A binder for this site on a Chryseobacterium DEAD/DEAH box helicase faces a mixed chemical problem. Hydrophobic methionine and phenylalanine side chains lie among acidic residues and exposed backbone, and covering the greasy parts risks stripping water from polar groups that then need new partners.

Target sequence: MNFKNLNLINPIIRAVTEAGYSRPTEIQYSAIPHILAGRDIAASAQTGAGKTAAFAMPILQLLKRQTPDHKEIRTLILTPTQELAIQIEENFKIYSKYLPLSQLSIYEGVSIGSQLAALRKRVDVLVATPGGLLDVENQRHIDLSKIELFVLDDADKMLDMGFINHIKKILNLVSHRRQNLIFSATMPGSLKYFAKTILNNPVEIIANPASSIQQTVKRPDLKNIQPLVGSTMPARIS

Starting nanobody (VHH): DVQLQESGGGLVQAGGSLRLSCAASGSTVSRYYMGWWRQAPGKEREFVARISTDGITYLADSVKGRFTISIDSAENTLALQMNRLKPEDTAVYYCFAARTKLYWGQGTQVTVSS

Modelled complex:
């Protein structure tokens, strides 16, 4: 099982291989094909299961298919904290090493003027905390009407931190015709209810951490057990 | 990693005030988004207030104008000043801290008698 089997283009495979990725995790294997196919996603997986790469790789491929002449923000990723926004931006920079796409993170605690100046440059992927995005937007309109891909990262954490109303305000600013991806560690009832208001006929993915952890145990042989897939795997519980 | 312990709860009459404190150990509060949840018996948890790493605050509509959230960097604590308390504010109050993970305390009981 490798990234070539997921229909990823060579510039992305080259970048991720150079970064030390050898095999997709369960969440990456399950999500990447559906994201490339244009489906909405509701995915749950534990921290460390590779959720960022699971959405970043296919998003970059979808954006590469069309590159408009003029600047427009085409992907918006909401995440709960400054530290997570910085990490996501850094990961996009790594995976896009061989692509003509740019990214920016915005969050609380950075001068509004410097963030507005950065937004005047071409930004294809915007990563933001919900509060940071609204602070900047309140000072100057940011055109989010061209968003093709919208991601809620760590959505359970954002709800726990009280960001639901900020996210609702942001949803009024983004394009109605878009692909929506929700990634979370847990999927409590309140999140399930909120996700239903955003997602259209989503693919639901629950990655088994035990399968992710056991990639090397018996394979030379892979059952992958994964009755559904592989992976091993051992589908099975740990 | 950070460990959180709430204190300052108790019984107070409607219209009164109470100050909750959340002591942090293992890390400094300024590195985290900090905040408060509450849960009344038989009800779902309710967000109360949050303060970001840069000191920007956000309060739920139900407590806006009555509660104030703040950080004391010298004592490494988060505070919730609760004024004009109502019986509806009766709950267990939990503090939380978030950076790459979400951490929460054990809770402190606030009871507002009519």

All structures and outcomes here come from computation, not from measurement. Numbering runs sequentially along each chain and follows no antibody scheme. Each variant is built from and compared with the current lead, which at first is the starting nanobody.

## Variant 1: R50→Q and R99→K

The binder's R50, in CDR2, hydrogen-bonds to the backbone of target M161 and G162 and rests against M161 and F163. Its R99, in CDR3, forms a salt bridge with target E83 and a backbone hydrogen bond to T81.

Following these replacements, predicted binding is greatly reduced, and no reliable pose emerges. Glutamine is shorter and neutral, while lysine keeps the charge without arginine's broad hydrogen-bonding group. Either loss could be responsible.

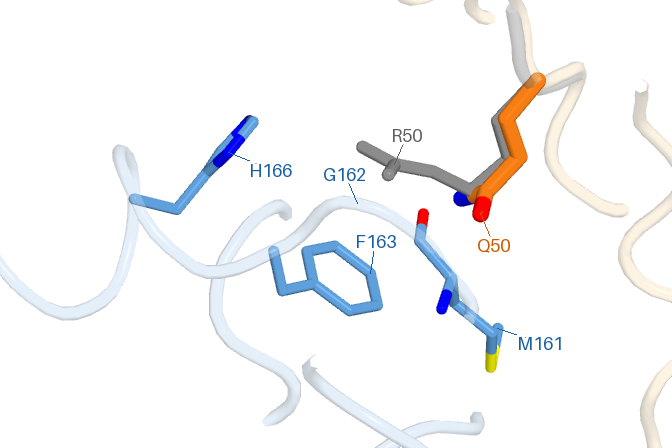
R50→Q is shown near target M161, G162 and F163, with the old side chain gray, the new one orange and target residues blue. Only one of the repeated predictions is pictured each time, with dashes for its possible hydrogen bonds; the description keeps to bonds found in a majority of the models.

## Variant 2: Y33→F and I56→F

In CDR1, Y33 lies against target T81, Q82, E108 and M161, and hydrogen-bonds to E108 and the Q82 backbone. I56, in CDR2, only grazes target D135.

After both become phenylalanine, the binder is predicted to bind much more loosely. Its placement is uncertain. Losing the tyrosine hydroxyl is a plausible cause, though added bulk at position 56 could also interfere.

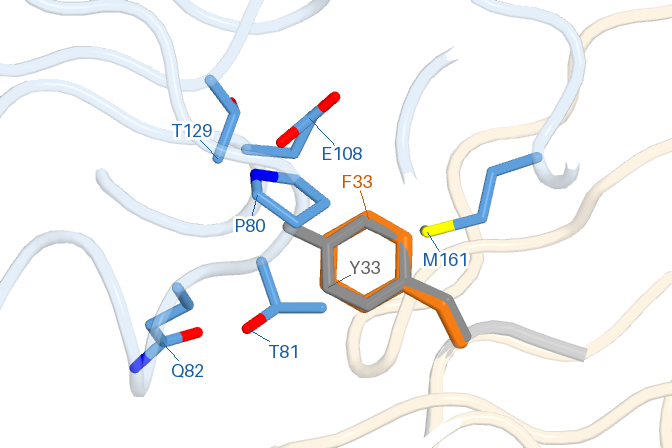
Y33→F is shown among target T81, Q82, E108 and M161.

## Variant 3: R50→K and R99→Y

Lysine replaces the CDR2 arginine that reaches the backbone of target M161 and G162, and tyrosine replaces the CDR3 arginine paired with target E83.

When modeled, this combination appears to impair binding severely, leaving no dependable pose. Lysine may not reproduce arginine's hydrogen bonds, and tyrosine cannot form the salt bridge, but their effects cannot be separated.

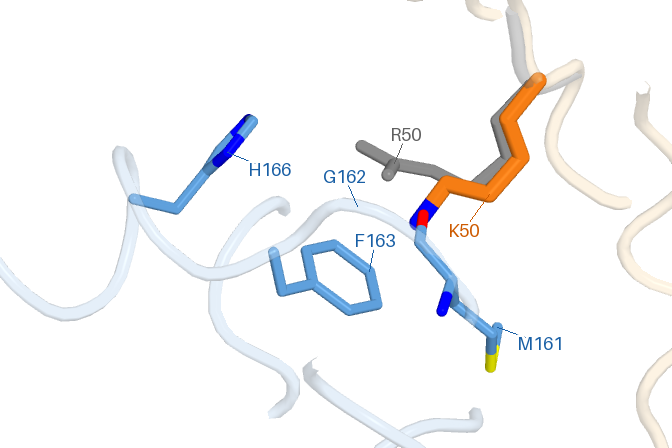
R50→K is shown beside target M161, G162, F163 and H166.

## Variant 4: Y33→T

This replacement shrinks the CDR1 residue that spans target T81, Q82, E108 and M161.

Incorporating Y33→T is expected to reduce affinity. Threonine touches only target M161, and both hydrogen bonds disappear. The binder shifts, separating its S52 from target E108 and its L102 from target D160. Threonine has a hydroxyl too, but probably holds it too close to the backbone to reach tyrosine's partners.

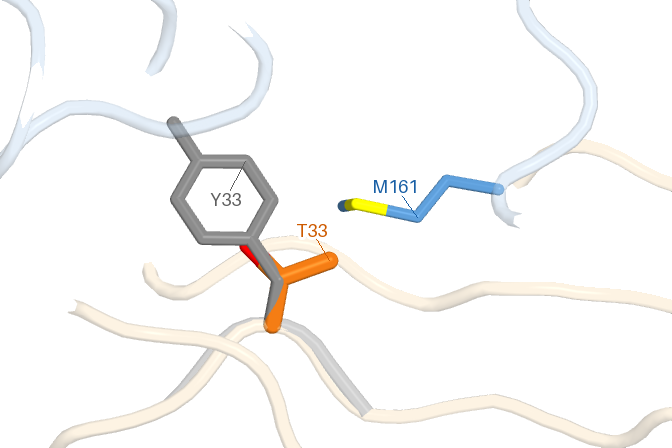
Y33→T is shown next to target M161.

## Variant 5: F96→H

At the base of CDR3, F96 presses against target M161.

Following its replacement with histidine, computed binding falls sharply, and the binder cannot be placed with confidence. Histidine keeps a flat ring but is smaller and more polar, which suggests that the methionine needs a hydrophobic neighbor here.

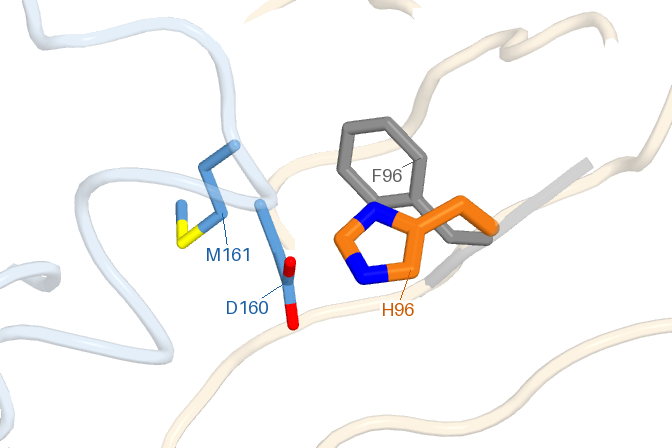
F96→H is shown near target D160 and M161.

## Variant 6: Y33→T and R99→L

Threonine again replaces the CDR1 tyrosine that bonds to target Q82 and E108, while leucine replaces the CDR3 arginine paired with target E83.

After these changes, the binder is predicted to bind more loosely. In a shifted pose, its T33 reaches only target M161, and its R50 no longer packs against that methionine. Binder L99 keeps the backbone hydrogen bond to target T81 and still touches E83, without a salt bridge. Y33→T is unfavorable alone, so this result does not establish leucine's share.

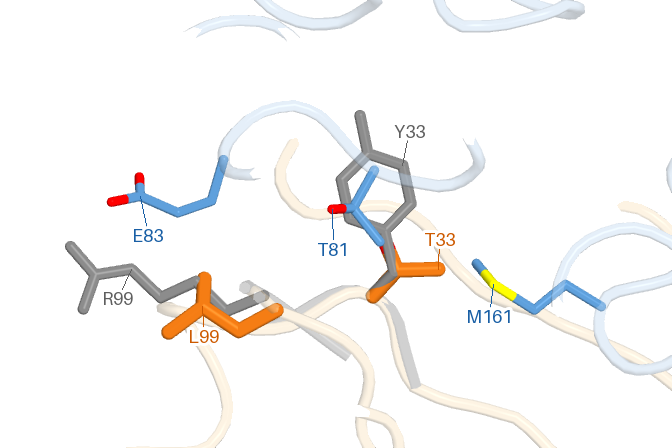
Y33→T and R99→L are shown with target T81, E83 and M161.

## Variant 7: R99→L

Here the only change is to CDR3's R99, which contacts target T81 and E83.

Modeled alone, leucine appears to impair binding. The backbone hydrogen bond to T81 and the contact with E83 survive, but the salt bridge is gone. The pose also moves, parting binder S52 from target E108. Touching E83 seems to be a poor substitute for pairing with its charge.

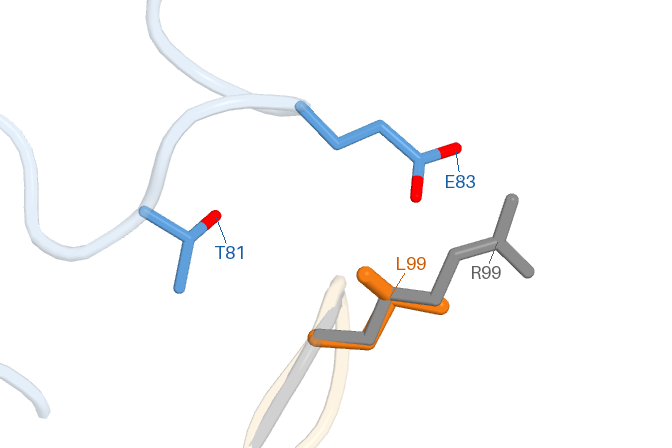
R99→L is shown beside target T81 and E83.

## Variant 8: Y33→S and A98→M

Y33 in CDR1 and A98 in CDR3 both touch target M161, and the tyrosine also reaches T81, Q82 and E108.

Incorporating serine and methionine is expected to reduce affinity greatly. No trustworthy pose results. Serine probably leaves a gap where the ring sat, and methionine may crowd a space suited to alanine, although neither is tested alone.

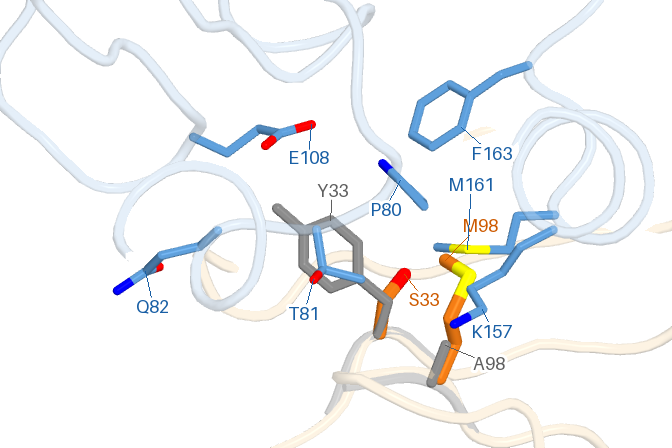
Y33→S and A98→M are shown among target T81, Q82, E108 and M161.

## Variant 9: K101→Q

K101, in CDR3, makes only glancing contact with target K157.

Following K101→Q, predicted binding is enhanced. Glutamine also just brushes K157, and binder R50 loses its hydrogen bond to the backbone of target G162, so the contacts do not explain the gain. One possibility is relief of repulsion between the two lysines, since charges interact without touching. This variant becomes the current lead, and Q101 is carried forward.

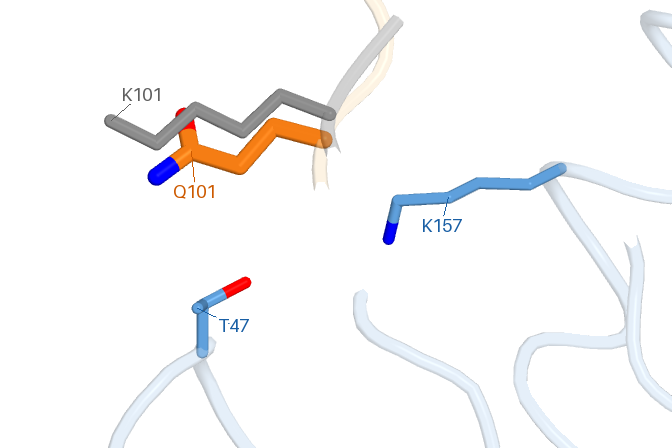
K101→Q is shown near target T47 and K157.

## Variant 10: R50→D and L102→A

In the current lead, CDR2's R50 bonds to the backbone of target M161 and lies against M161 and F163. CDR3's L102 contacts target K157 and D160.

After these replacements, the binder is predicted to bind far more loosely, with no well-defined pose. Aspartate cannot donate arginine's hydrogen bond and brings negative charge toward an acidic site, while alanine offers less packing surface than leucine. Both may contribute.

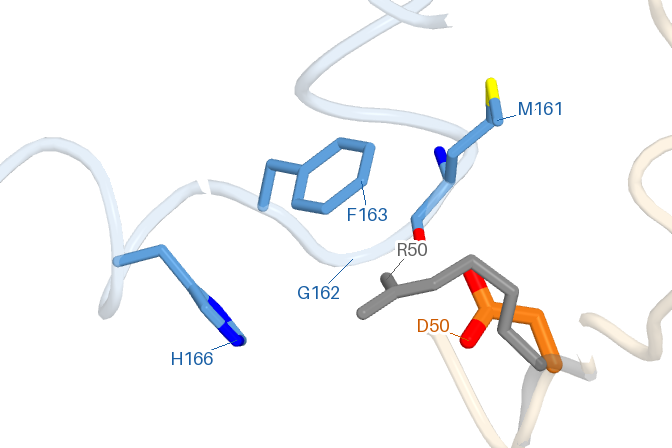
R50→D is shown with target M161, G162, F163 and H166.

## Variant 11: R50→K and F96→L

Both R50 in CDR2 and F96 in CDR3 contact target M161. Their replacements preserve positive charge and hydrophobicity, respectively.

The modeled pair appears to impair binding severely, and no reliable complex is found. Shape and hydrogen-bonding geometry may matter more than broad chemical class at one or both positions.

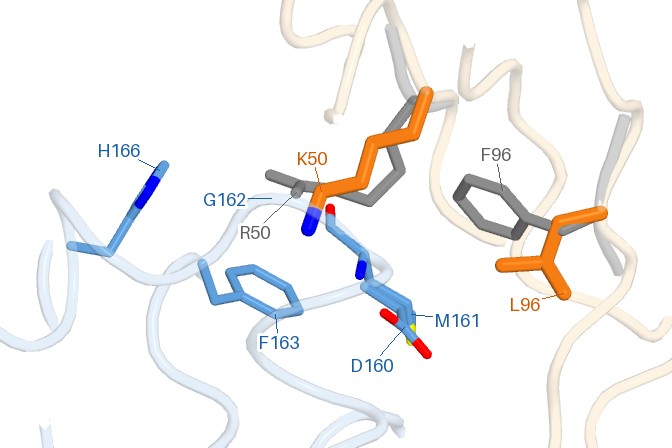
R50→K and F96→L are shown around target D160, M161, G162 and F163.

## Variant 12: D54→S and I56→V

In CDR2, D54 sits against target E108 and G109 and hydrogen-bonds to the G109 backbone. Nearby I56 scarcely reaches target D135.

Incorporating serine and valine is expected to boost affinity. The pose adjusts so that S54 bonds to the backbone of target E108 and V56 packs against that residue. Binder T53 gains a hydrogen bond to target Q82, binder R50 regains its bond to target G162, and framework W104 meets target D160. Contacts from binder T100 to target E83 and from binder L102 to target K157 are lost.

Removing a negative charge beside E108 plausibly helps, and the smaller valine may let the loop settle, but the credit belongs to the pair. Both join Q101 in the current lead.

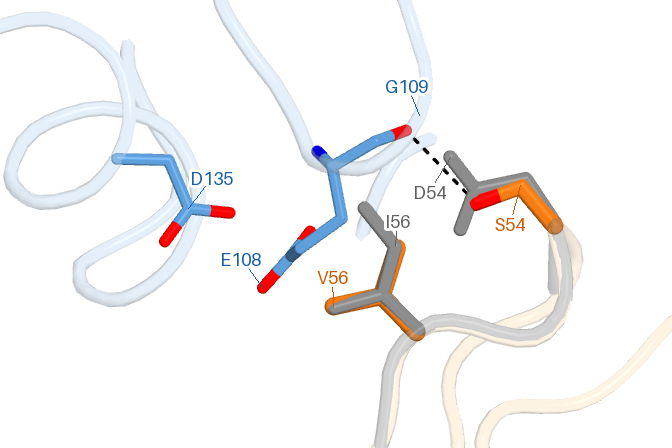
D54→S and I56→V are shown near target E108, G109 and D135.

## Variant 13: Y33→T and L102→V

CDR1's Y33 still spans target T81, Q82, E108 and M161, while CDR3's L102 rests on target D160.

Following these replacements, computed binding is greatly reduced. The binder moves, leaving its T33 touching only target M161, its V102 against K157 instead of D160, and its S54 newly against G109. Loss of the tyrosine's hydrogen bonds probably contributes. The drop exceeds that for Y33→T alone, which could reflect the valine or the different lead.

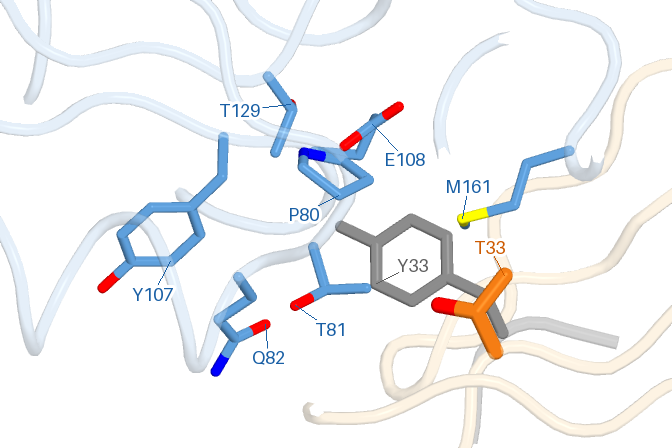
Y33→T is shown among target T81, Q82, E108 and M161.

## Variant 14: L102→D and Y103→A

In CDR3, L102 touches target D160, whereas Y103 has no consistent contact with the target.

After both are replaced, the binder is predicted to bind much more loosely, and its position is uncertain. The new aspartate may repel target D160, and removing the tyrosine could alter the loop's shape.

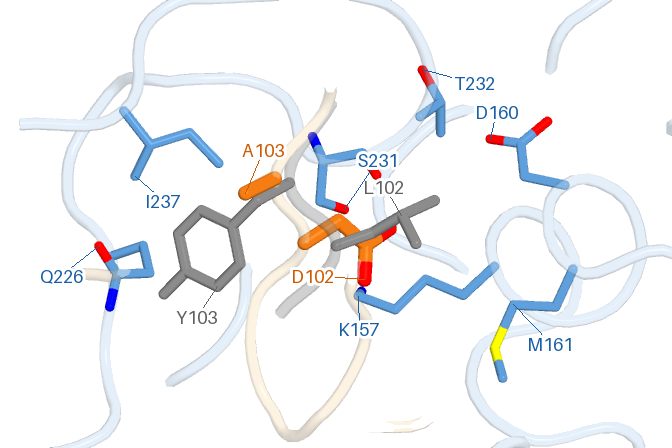
L102→D and Y103→A are shown with target residues including K157, D160 and M161.

## What the predictions favor

The best design is variant 12, which carries D54→S, I56→V and K101→Q. Its predicted binding is far better than that of the starting nanobody, and its interface is modeled with confidence.

Final sequence: DVQLQESGGGLVQAGGSLRLSCAASGSTVSRYYMGWWRQAPGKEREFVARISTSGVTYLADSVKGRFTISIDSAENTLALQMNRLKPEDTAVYYCFAARTQLYWGQGTQVTVSS

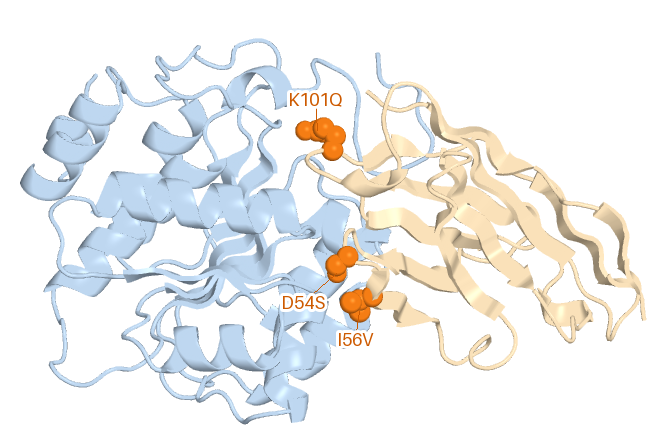
The final complex shows the target in pale blue and the binder in pale orange, with S54, V56 and Q101 as orange spheres.

The predictions favor a binder that surrounds target M161 with Y33, F47, R50, F96 and A98, while framework W37 and R45 engage target D160 through a hydrogen bond and a salt bridge. Single replacements give the clearest guidance: keep a tyrosine at binder position 33 to reach target Q82 and E108, a hydrophobic ring at 96, and an arginine at 99 to pair with target E83. Arginine at binder position 50, alanine at 98 and leucine at 102 also look worth keeping, though that evidence comes only from paired replacements.

Around this core, the predictions favor neutral polar side chains at binder positions 54 and 101, along with valine at 56. They argue against shrinking the aromatic residues around target M161 or making them more polar, and they suggest avoiding like charges beside target E108, K157 and D160.